A binder for this site on a bacterial toxin faces a mixed chemical problem. A helix and a neighbouring strand edge present hydrocarbon side chains among charged ones, so covering the greasy surface also means displacing water from polar groups that then need new partners. The binder here is a nanobody. All structures and binding effects described are computational predictions, which only experiments could confirm.

The toxin sequence is: MDFVEARALWLDEKRLVVPLETTSEERYIMIAQLRGKCWSAVYTYRNDRLRIISVRRSRDKERHRYEDDKR

The starting nanobody is: QLQLVESGGGLVQPGGSLRLSCEASGFTSDNYEDAWYRQAPGKQRELVAFINTDGRPYYADSVKGRFTISRDNAKNTVYLQMNSLRPEDTAIYYCAKIELLSSYDFKFYWGKGTPVTVSS

Structure prediction before any mutation:
């Protein structure tokens, strides 16, 4: 996914955001749908600044977590 | 001295319409997206609509076909036309400018919010 499309992931009202515990910085993984596909984005958000570190297709466990959260 | 001022919120009945305005001042770069977010009580702030730097609009599924984001560069103003309003659209609406520092790095500037209540 190019990063122009990645901003559209935040339009998913059912997106799942999970903090990642790391030793050096606060990071989040967002699991969201775009055009029928599930994507996992790792990012930081601090002082009104968003940095997107990576975006990839969700792994099966991540997709299932997203689907289960909808209940 | 960067400033975003929203207006146009209020109380409206279901099925009604509102037009929100966001007047910007102090922004000197062309490298911004314009966006509307909303936050309902007890919920996280969510992206409703945005215009990218190419001028292309994008919408959350829950508002697509009912809301229209637009921009008037001569007035430094961004609008959100909200039609066919529903009680679930009740929220504080925030405009935002998003400066593209790089392809992967964005700085957000927020307005203070304008409340919208949709109730009979």
């Amino acid at each position: 996914m190019d990063f122009v499309e990645a901003r559209a992931l935040w339009l998913d009202e059912k997106r799942l955001v999970v903090p990642l515990e790391t030793t050096s910085e606060e990071r989040y993984i967002m699991i969201a749908q775009l055009r029928g596909k599930c994507w996992s984005a790792v990012y930081t958000y601090r002082n009104d600044r968003l940095r997107i570190i990576s975006v990839r297709r969700s792994r099966d466990k991540e997709r299932h977590r997203y689907e289960d959260d909808k209940r | 001295q960067l400033q975003l001022v929203e207006s146009g919120g209020g109380l409206v009945q279901p099925g009604g319409s509102l037009r929100l305005s966001c007047e910007a001042s102090g922004f000197t770069s062309d490298n911004y997206e314009d966006a509307w977010y909303r936050q309902a009580p007890g919920k996280q702030r969510e992206l409703v609509a945005f215009i990218n730097t190419d001028g292309r609009p994008y919408y959350a599924d829950s508002v697509k076909g009912r809301f229209t984001i637009s921009r008037d560069n001569a007035k430094n103003t961004v609008y959100l036309q909200m039609n066919s309003l529903r009680p679930e659209d009740t929220a504080i609406y925030y405009c935002a400018k998003i400066e593209l520092l790089s392809s992967y790095d964005f700085k957000f500037y927020w307005g203070k919010g304008t409340p919208v209540t949709v109730s009979s």

Numbering runs sequentially along each chain and follows no antibody convention. Every change is made in the nanobody, and each mutant is compared with the template, the best design so far.

The first mutant changes asparagine 52 to tryptophan in CDR2, where the asparagine grazes toxin Arg7. The result is a large predicted loss. No reliable binding arrangement emerges, and the bulky indole may not fit these particular surroundings.

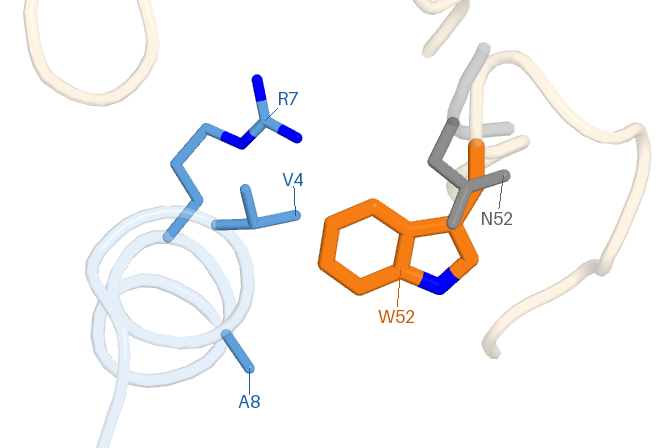
Asparagine 52 to tryptophan, with the old side chain gray, the new one orange, and toxin Val4, Arg7 and Ala8 blue. Each close-up shows one of several predicted models, with close polar atoms joined by dashes; the description keeps to bonds found in a majority of the models.

In CDR3, lysine 107 to arginine is paired with phenylalanine 108 to asparagine. The lysine touches toxin Asn47 and Asp48, while the ring lies against toxin Tyr45, Asp48 and Leu50. A predicted loss follows. Hydrogen bonds to the toxin backbone survive, but the ring's packing disappears and the new arginine approaches toxin Arg49. Lost packing, charge repulsion or both could be responsible.

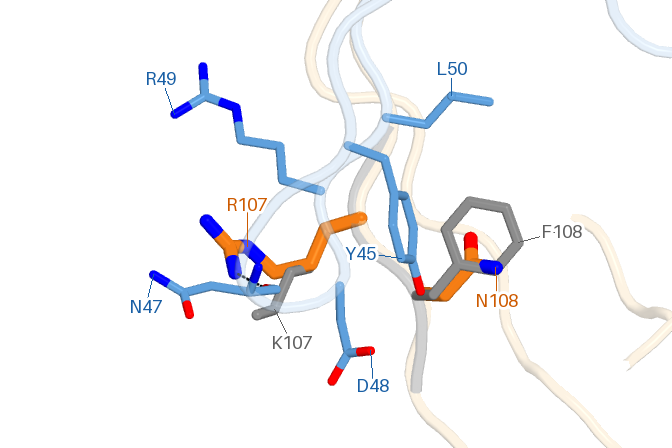
Lysine 107 to arginine and phenylalanine 108 to asparagine, beside toxin Tyr45 and Asn47 through Leu50.

Tyrosine 58 to aspartate replaces a CDR2 ring that lightly touches toxin Leu11. Predicted binding is essentially unchanged. The aspartate rests against the same leucine, suggesting that the ring is dispensable here.

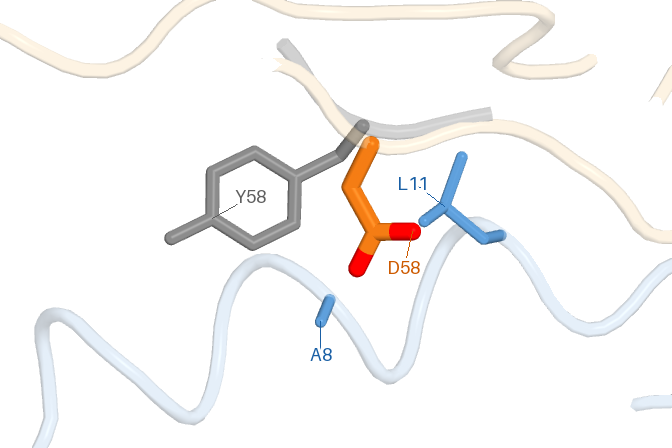
Tyrosine 58 to aspartate, near toxin Ala8 and Leu11.

The next mutant combines leucine 100 to glycine, tyrosine 104 to threonine and aspartate 105 to proline. On the toxin, the leucine brushes Arg7, the tyrosine meets Phe3 and the Ile52 backbone, and the aspartate forms a salt bridge with Arg49. The predicted loss is large, with no dependable model of the complex. Proline lacks a backbone NH and glycine adds flexibility, so CDR3 may no longer pair with the toxin strand.

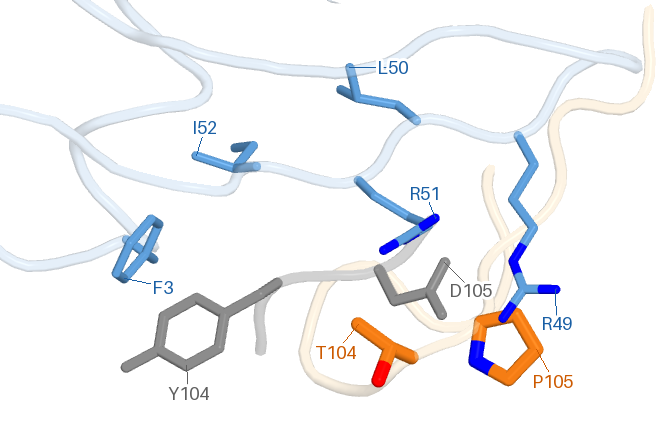
Tyrosine 104 to threonine and aspartate 105 to proline, overlaid on the template's pose near toxin Phe3 and Arg49 through Ile52.

Phenylalanine 50 to methionine and phenylalanine 108 to valine alter both sides of the site. The first ring covers Arg7, Ala8 and Leu11 of the toxin helix, and the second meets toxin Tyr45, Asp48 and Leu50. Together they bring a large predicted loss. The nanobody cannot be placed with confidence, perhaps because the smaller side chains bury too little surface.

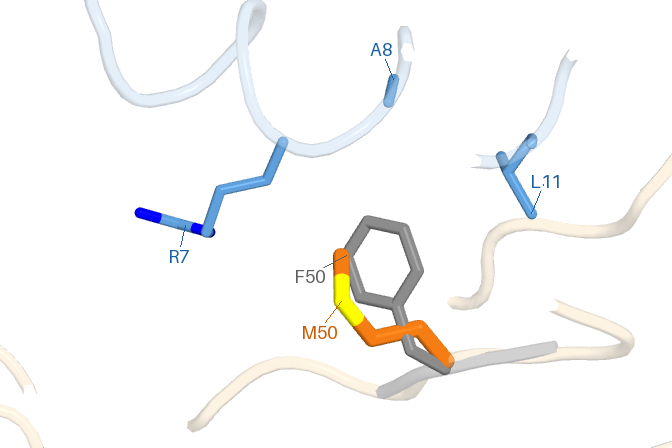
Phenylalanine 50 to methionine, overlaid on the template's pose near toxin Arg7, Ala8 and Leu11.

Tyrosine 59 to phenylalanine comes with isoleucine 98 to glutamate. The tyrosine skims toxin Leu11, and the isoleucine, in CDR3, has no steady partner. This pair gives a predicted gain and becomes the template. Toxin Arg7 now forms a salt bridge with nanobody Glu98 in place of Glu33, and a hydrogen bond with nanobody Tyr37. That network may explain the gain, although neither change is tested alone.

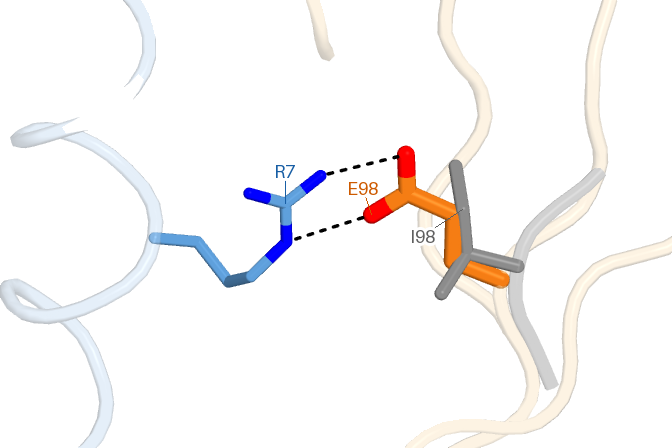
Isoleucine 98 to glutamate, beside toxin Arg7.

Tyrosine 58 to aspartate is now joined by phenylalanine 108 to histidine. The tyrosine brushes toxin Val4 and Leu11, while the phenylalanine covers toxin Tyr45, Asp48 and Leu50. A large predicted loss results. With no trustworthy complex to inspect, the cause remains unclear.

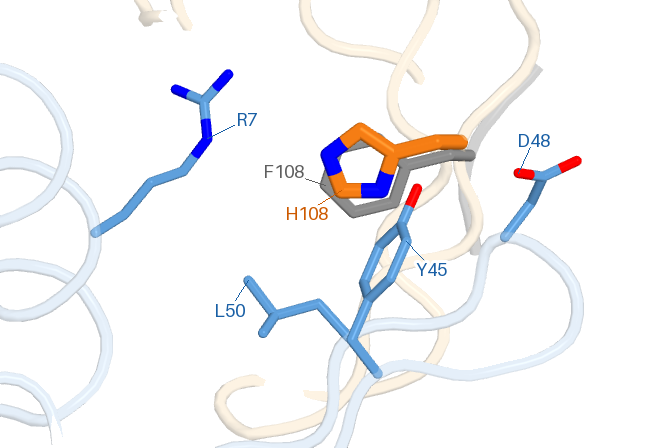
Phenylalanine 108 to histidine, near toxin Arg7, Tyr45, Asp48 and Leu50.

Asparagine 52 to tryptophan and phenylalanine 59 to tyrosine replace residues in glancing contact with toxin Val4 and Leu11, respectively. The mutant shows a large predicted loss and no settled binding geometry. As in the first mutant, the tryptophan shares CDR2 with Tyr58 and Tyr59, a setting that may not accommodate it.

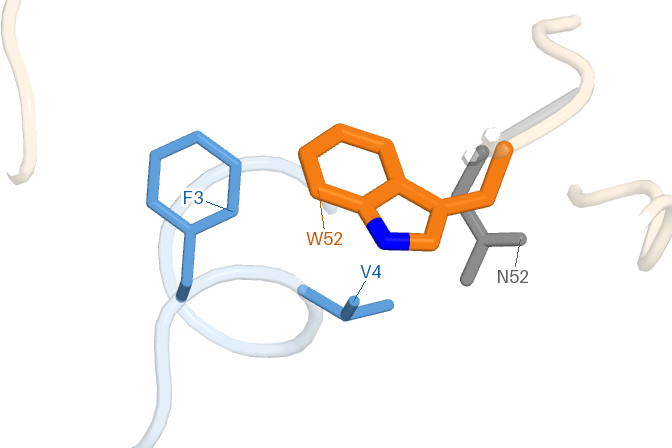
Asparagine 52 to tryptophan, near toxin Phe3 and Val4.

Glutamate 33 to aspartate shortens a CDR1 side chain that now only just reaches toxin Arg7. The prediction shows no appreciable gain or loss. The aspartate makes no lasting contact, which probably matters little while nanobody Glu98 pairs with that arginine.

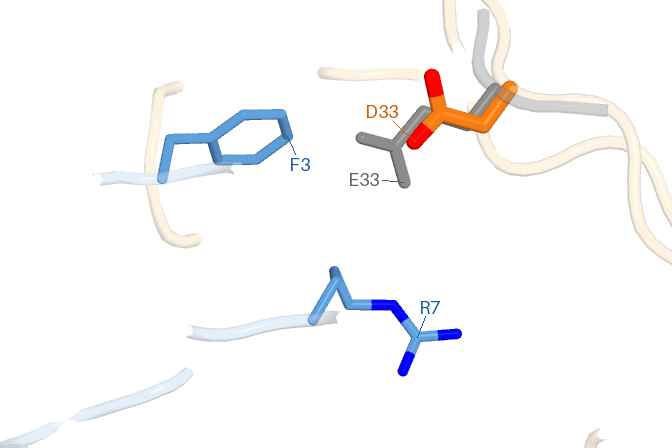
Glutamate 33 to aspartate, near toxin Phe3 and Arg7.

Another mutant changes tyrosine 58 to aspartate and phenylalanine 59 to tyrosine. Both old rings graze toxin Leu11, and the first also reaches Val4. The outcome is a predicted loss. The aspartate settles against the leucine, but nanobody Phe106 loses its packing with toxin Arg7. Since the aspartate alone was neutral earlier, position 59 may prefer phenylalanine, though the template has since changed.

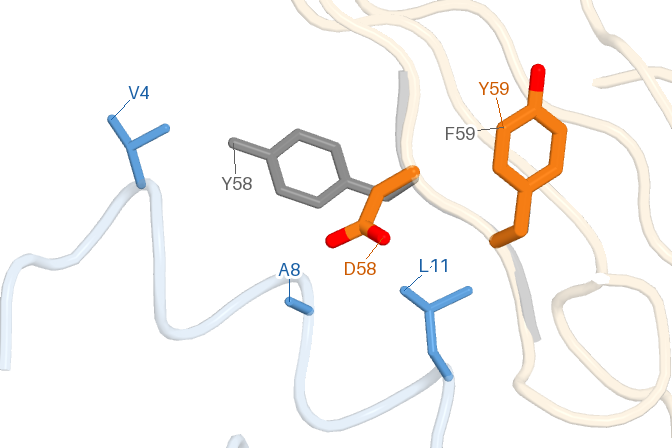
Tyrosine 58 to aspartate and phenylalanine 59 to tyrosine, near toxin Val4, Ala8 and Leu11.

Tyrosine 104 to isoleucine and lysine 107 to phenylalanine both lie along the toxin strand. The tyrosine contacts toxin Phe3 and Ile52, and the lysine meets toxin Asp48 and hydrogen-bonds to the Asn47 backbone. Here the predicted loss is large, and no credible complex forms. Isoleucine may cover less surface, and a phenylalanine side chain cannot donate a hydrogen bond.

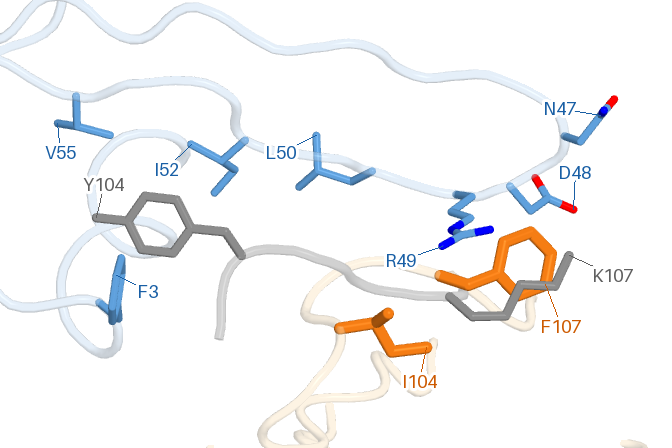
Tyrosine 104 to isoleucine and lysine 107 to phenylalanine, overlaid on the template's pose near toxin Phe3, Asn47, Asp48 and Ile52.

Asparagine 52 to tryptophan, tyrosine 58 to aspartate and glutamate 98 to isoleucine are made together. The first two old residues lightly touch the toxin helix, and the glutamate pairs with toxin Arg7. The combination yields a predicted gain and is the new template. The indole lies across toxin Val4, Glu5 and Ala8, and the aspartate meets Leu11. Nanobody Glu33 regains toxin Arg7, and framework contacts with toxin Glu13 increase, although nanobody Phe50 loses helix contacts. A smaller residue at 58 plausibly makes room for the tryptophan, but the retained Phe59 could also matter.

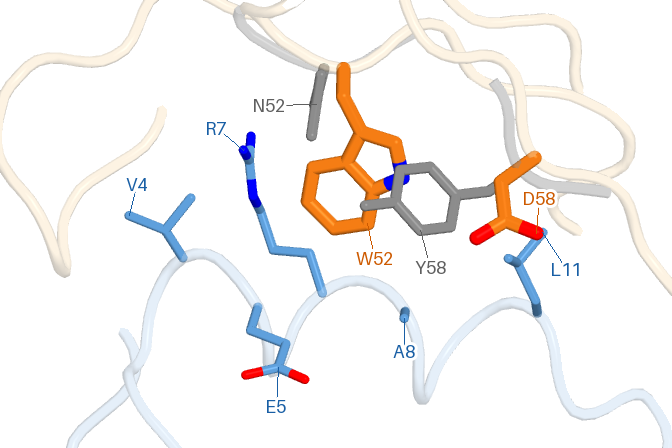
Asparagine 52 to tryptophan and tyrosine 58 to aspartate, near toxin Val4, Glu5, Arg7, Ala8 and Leu11.

Phenylalanine 108 to histidine is next made alone, replacing the ring against toxin Tyr45, Asp48 and Leu50. It produces a predicted gain and is carried forward. The histidine keeps only the packing and backbone hydrogen bond with toxin Asp48, while nanobody Lys107 gains contact with toxin Arg49. A polar ring may suit this acidic turn, but only in context, since the earlier histidine mutant differed just in having Asn52 and Glu98.

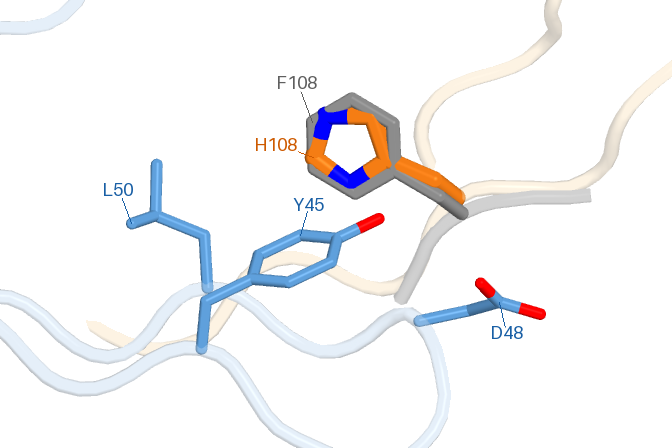
Phenylalanine 108 to histidine, beside toxin Tyr45, Asp48 and Leu50.

Aspartate 105 to tryptophan replaces a carboxylate that now bridges toxin Arg49 and Arg51. This gives a predicted loss. The indole lies against both arginines, but packing apparently cannot replace the salt bridges, and nanobody Lys107 now sits near the like charge of toxin Arg49.

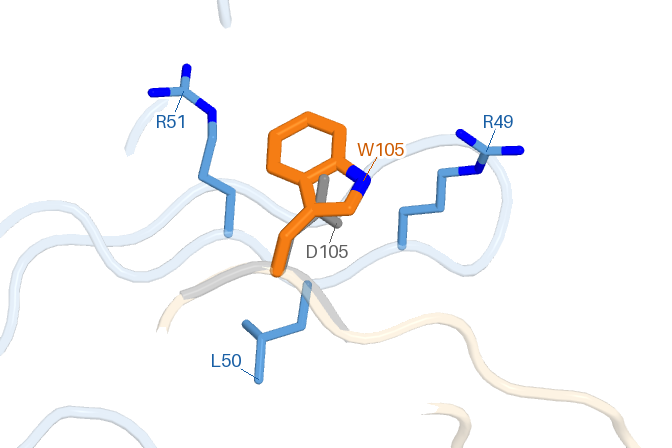
Aspartate 105 to tryptophan, beside toxin Arg49, Leu50 and Arg51.

Glutamate 33 to tyrosine, tryptophan 52 to leucine and serine 103 to alanine all face the toxin helix. There the glutamate pairs with Arg7, the tryptophan covers Val4, Glu5 and Ala8, and the serine skims Phe3 and Val4. A large predicted loss leaves the binding geometry uncertain. Removing both a salt bridge and a broad ring is a likely cause, though the effects cannot be separated.

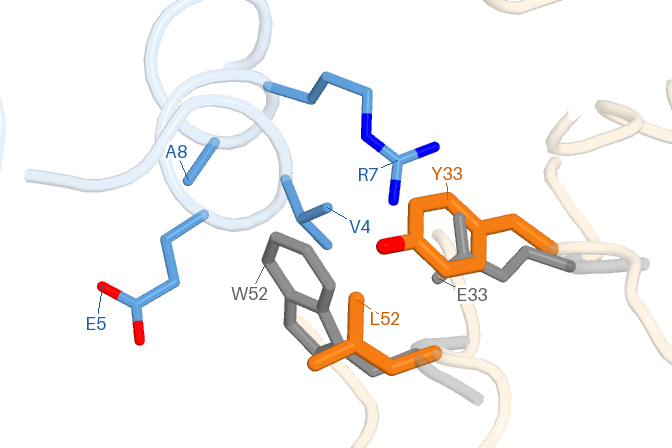
Tryptophan 52 to leucine and glutamate 33 to tyrosine, overlaid on the template's pose near toxin Val4, Glu5, Arg7 and Ala8.

Aspartate 58 to tyrosine and phenylalanine 59 to methionine, both beside toxin Leu11, accompany histidine 108 to tyrosine, against toxin Asp48. The three give a large predicted loss. Both tyrosines add hydrogen bonds, to the toxin's Leu11 backbone and Arg7 respectively, yet the framework loses contacts with toxin Glu13 and Arg15. The larger rings may shift the nanobody, making local contacts at the expense of distant ones.

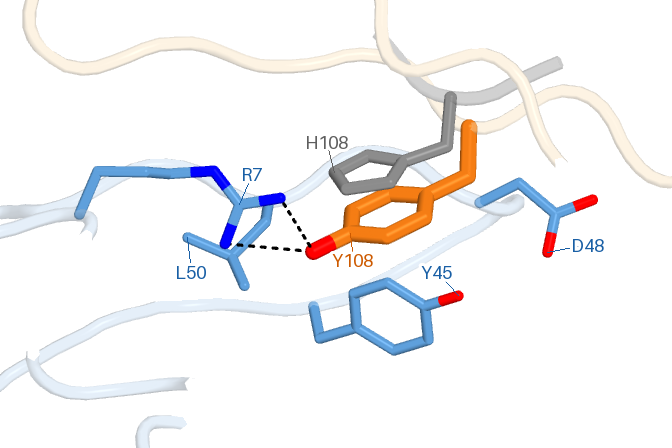
Histidine 108 to tyrosine, near toxin Arg7, Tyr45, Asp48 and Leu50.

Phenylalanine 106 to glutamine alters a residue lying between toxin Val4 and Arg7 on the helix and Leu50 and Ile52 on the strand. This single change causes a large predicted loss. Glutamine keeps the backbone hydrogen bond to toxin Leu50 but loses Val4 and Ile52, suggesting that this pocket needs a large nonpolar side chain.

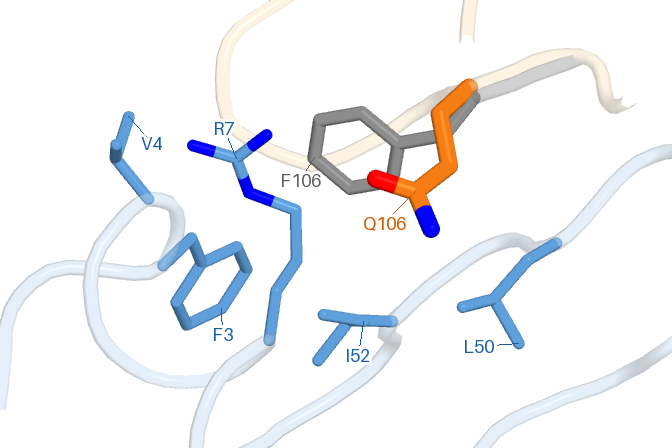
Phenylalanine 106 to glutamine, among toxin Phe3, Val4, Arg7, Leu50 and Ile52.

Leucine 100 to aspartate and serine 103 to glycine replace light contacts, the first with toxin Arg7 and the second with toxin Phe3 and Val4. A loss is predicted. Both new residues remain peripheral, while nanobody Leu101 and Asp105 lose packing with toxin Arg49 and Arg51, possibly because the loop changes shape.

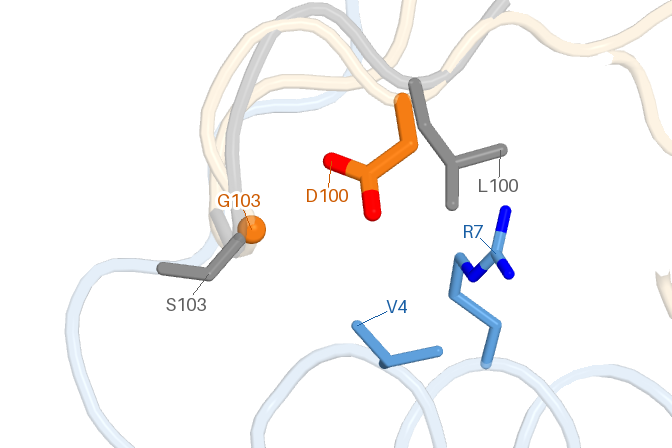
Serine 103 to glycine and leucine 100 to aspartate, near toxin Val4 and Arg7.

Leucine 101 to phenylalanine and lysine 107 to arginine enlarge two residues touching toxin Arg49, of which the lysine also bonds to the toxin's Asn47 backbone. The mutant suffers a large predicted loss. The new ring keeps its contact, but the hydrogen bond disappears and the arginine brings its charge close to toxin Arg49. Repulsion may contribute, as in the earlier arginine mutant.

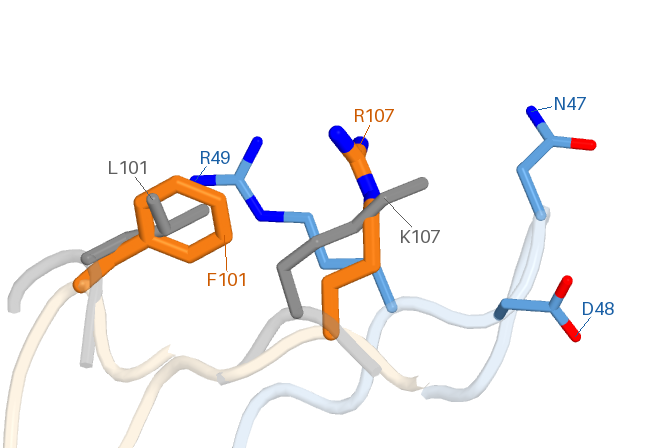
Lysine 107 to arginine and leucine 101 to phenylalanine, near toxin Asn47, Asp48 and Arg49.

The best design carries Trp52, Asp58, Phe59 and His108, and shows a large predicted gain over the start, with a confidently modelled interface.

Its sequence is: QLQLVESGGGLVQPGGSLRLSCEASGFTSDNYEDAWYRQAPGKQRELVAFIWTDGRPDFADSVKGRFTISRDNAKNTVYLQMNSLRPEDTAIYYCAKIELLSSYDFKHYWGKGTPVTVSS

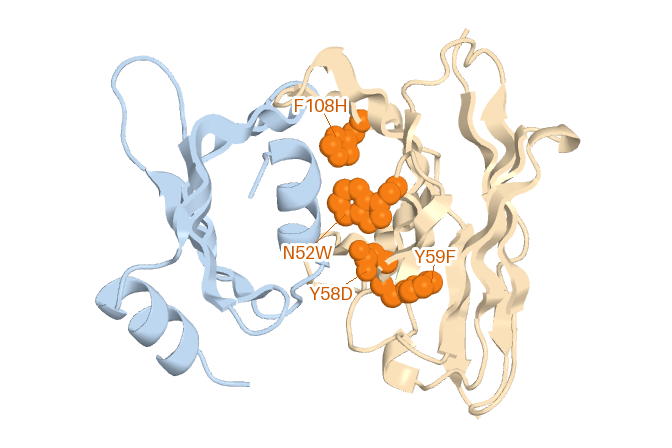
The final complex, with the toxin pale blue, the nanobody pale orange and side chains that differ from the start as orange spheres.

Against this toxin, the predictions favor a CDR3 whose backbone at positions 104, 106 and 108 pairs with toxin Ile52, Leu50 and Asp48. The clearest side-chain preferences are a large hydrophobic ring at 106, between helix and strand, and a carboxylate at 105, facing toxin Arg49 and Arg51. Tyrosine at 104 and lysine at 107 appear worth keeping, although they were changed only in combinations. Along the helix, the favored designs offer toxin Arg7 an acidic partner, from position 33 or 98, while the framework covers toxin Trp10 and Leu11 and makes polar contacts with the loop beyond.

Other preferences depend on context. Tryptophan at 52 is favored alongside nanobody Asp58 and Phe59, and histidine at 108 once Trp52 and Ile98 are also present. The predictions disfavor glutamine at 106 and loss of the charge at 105, and, less directly, arginine at 107, tyrosine at 58 together with Trp52, and glycine or proline in the middle of CDR3.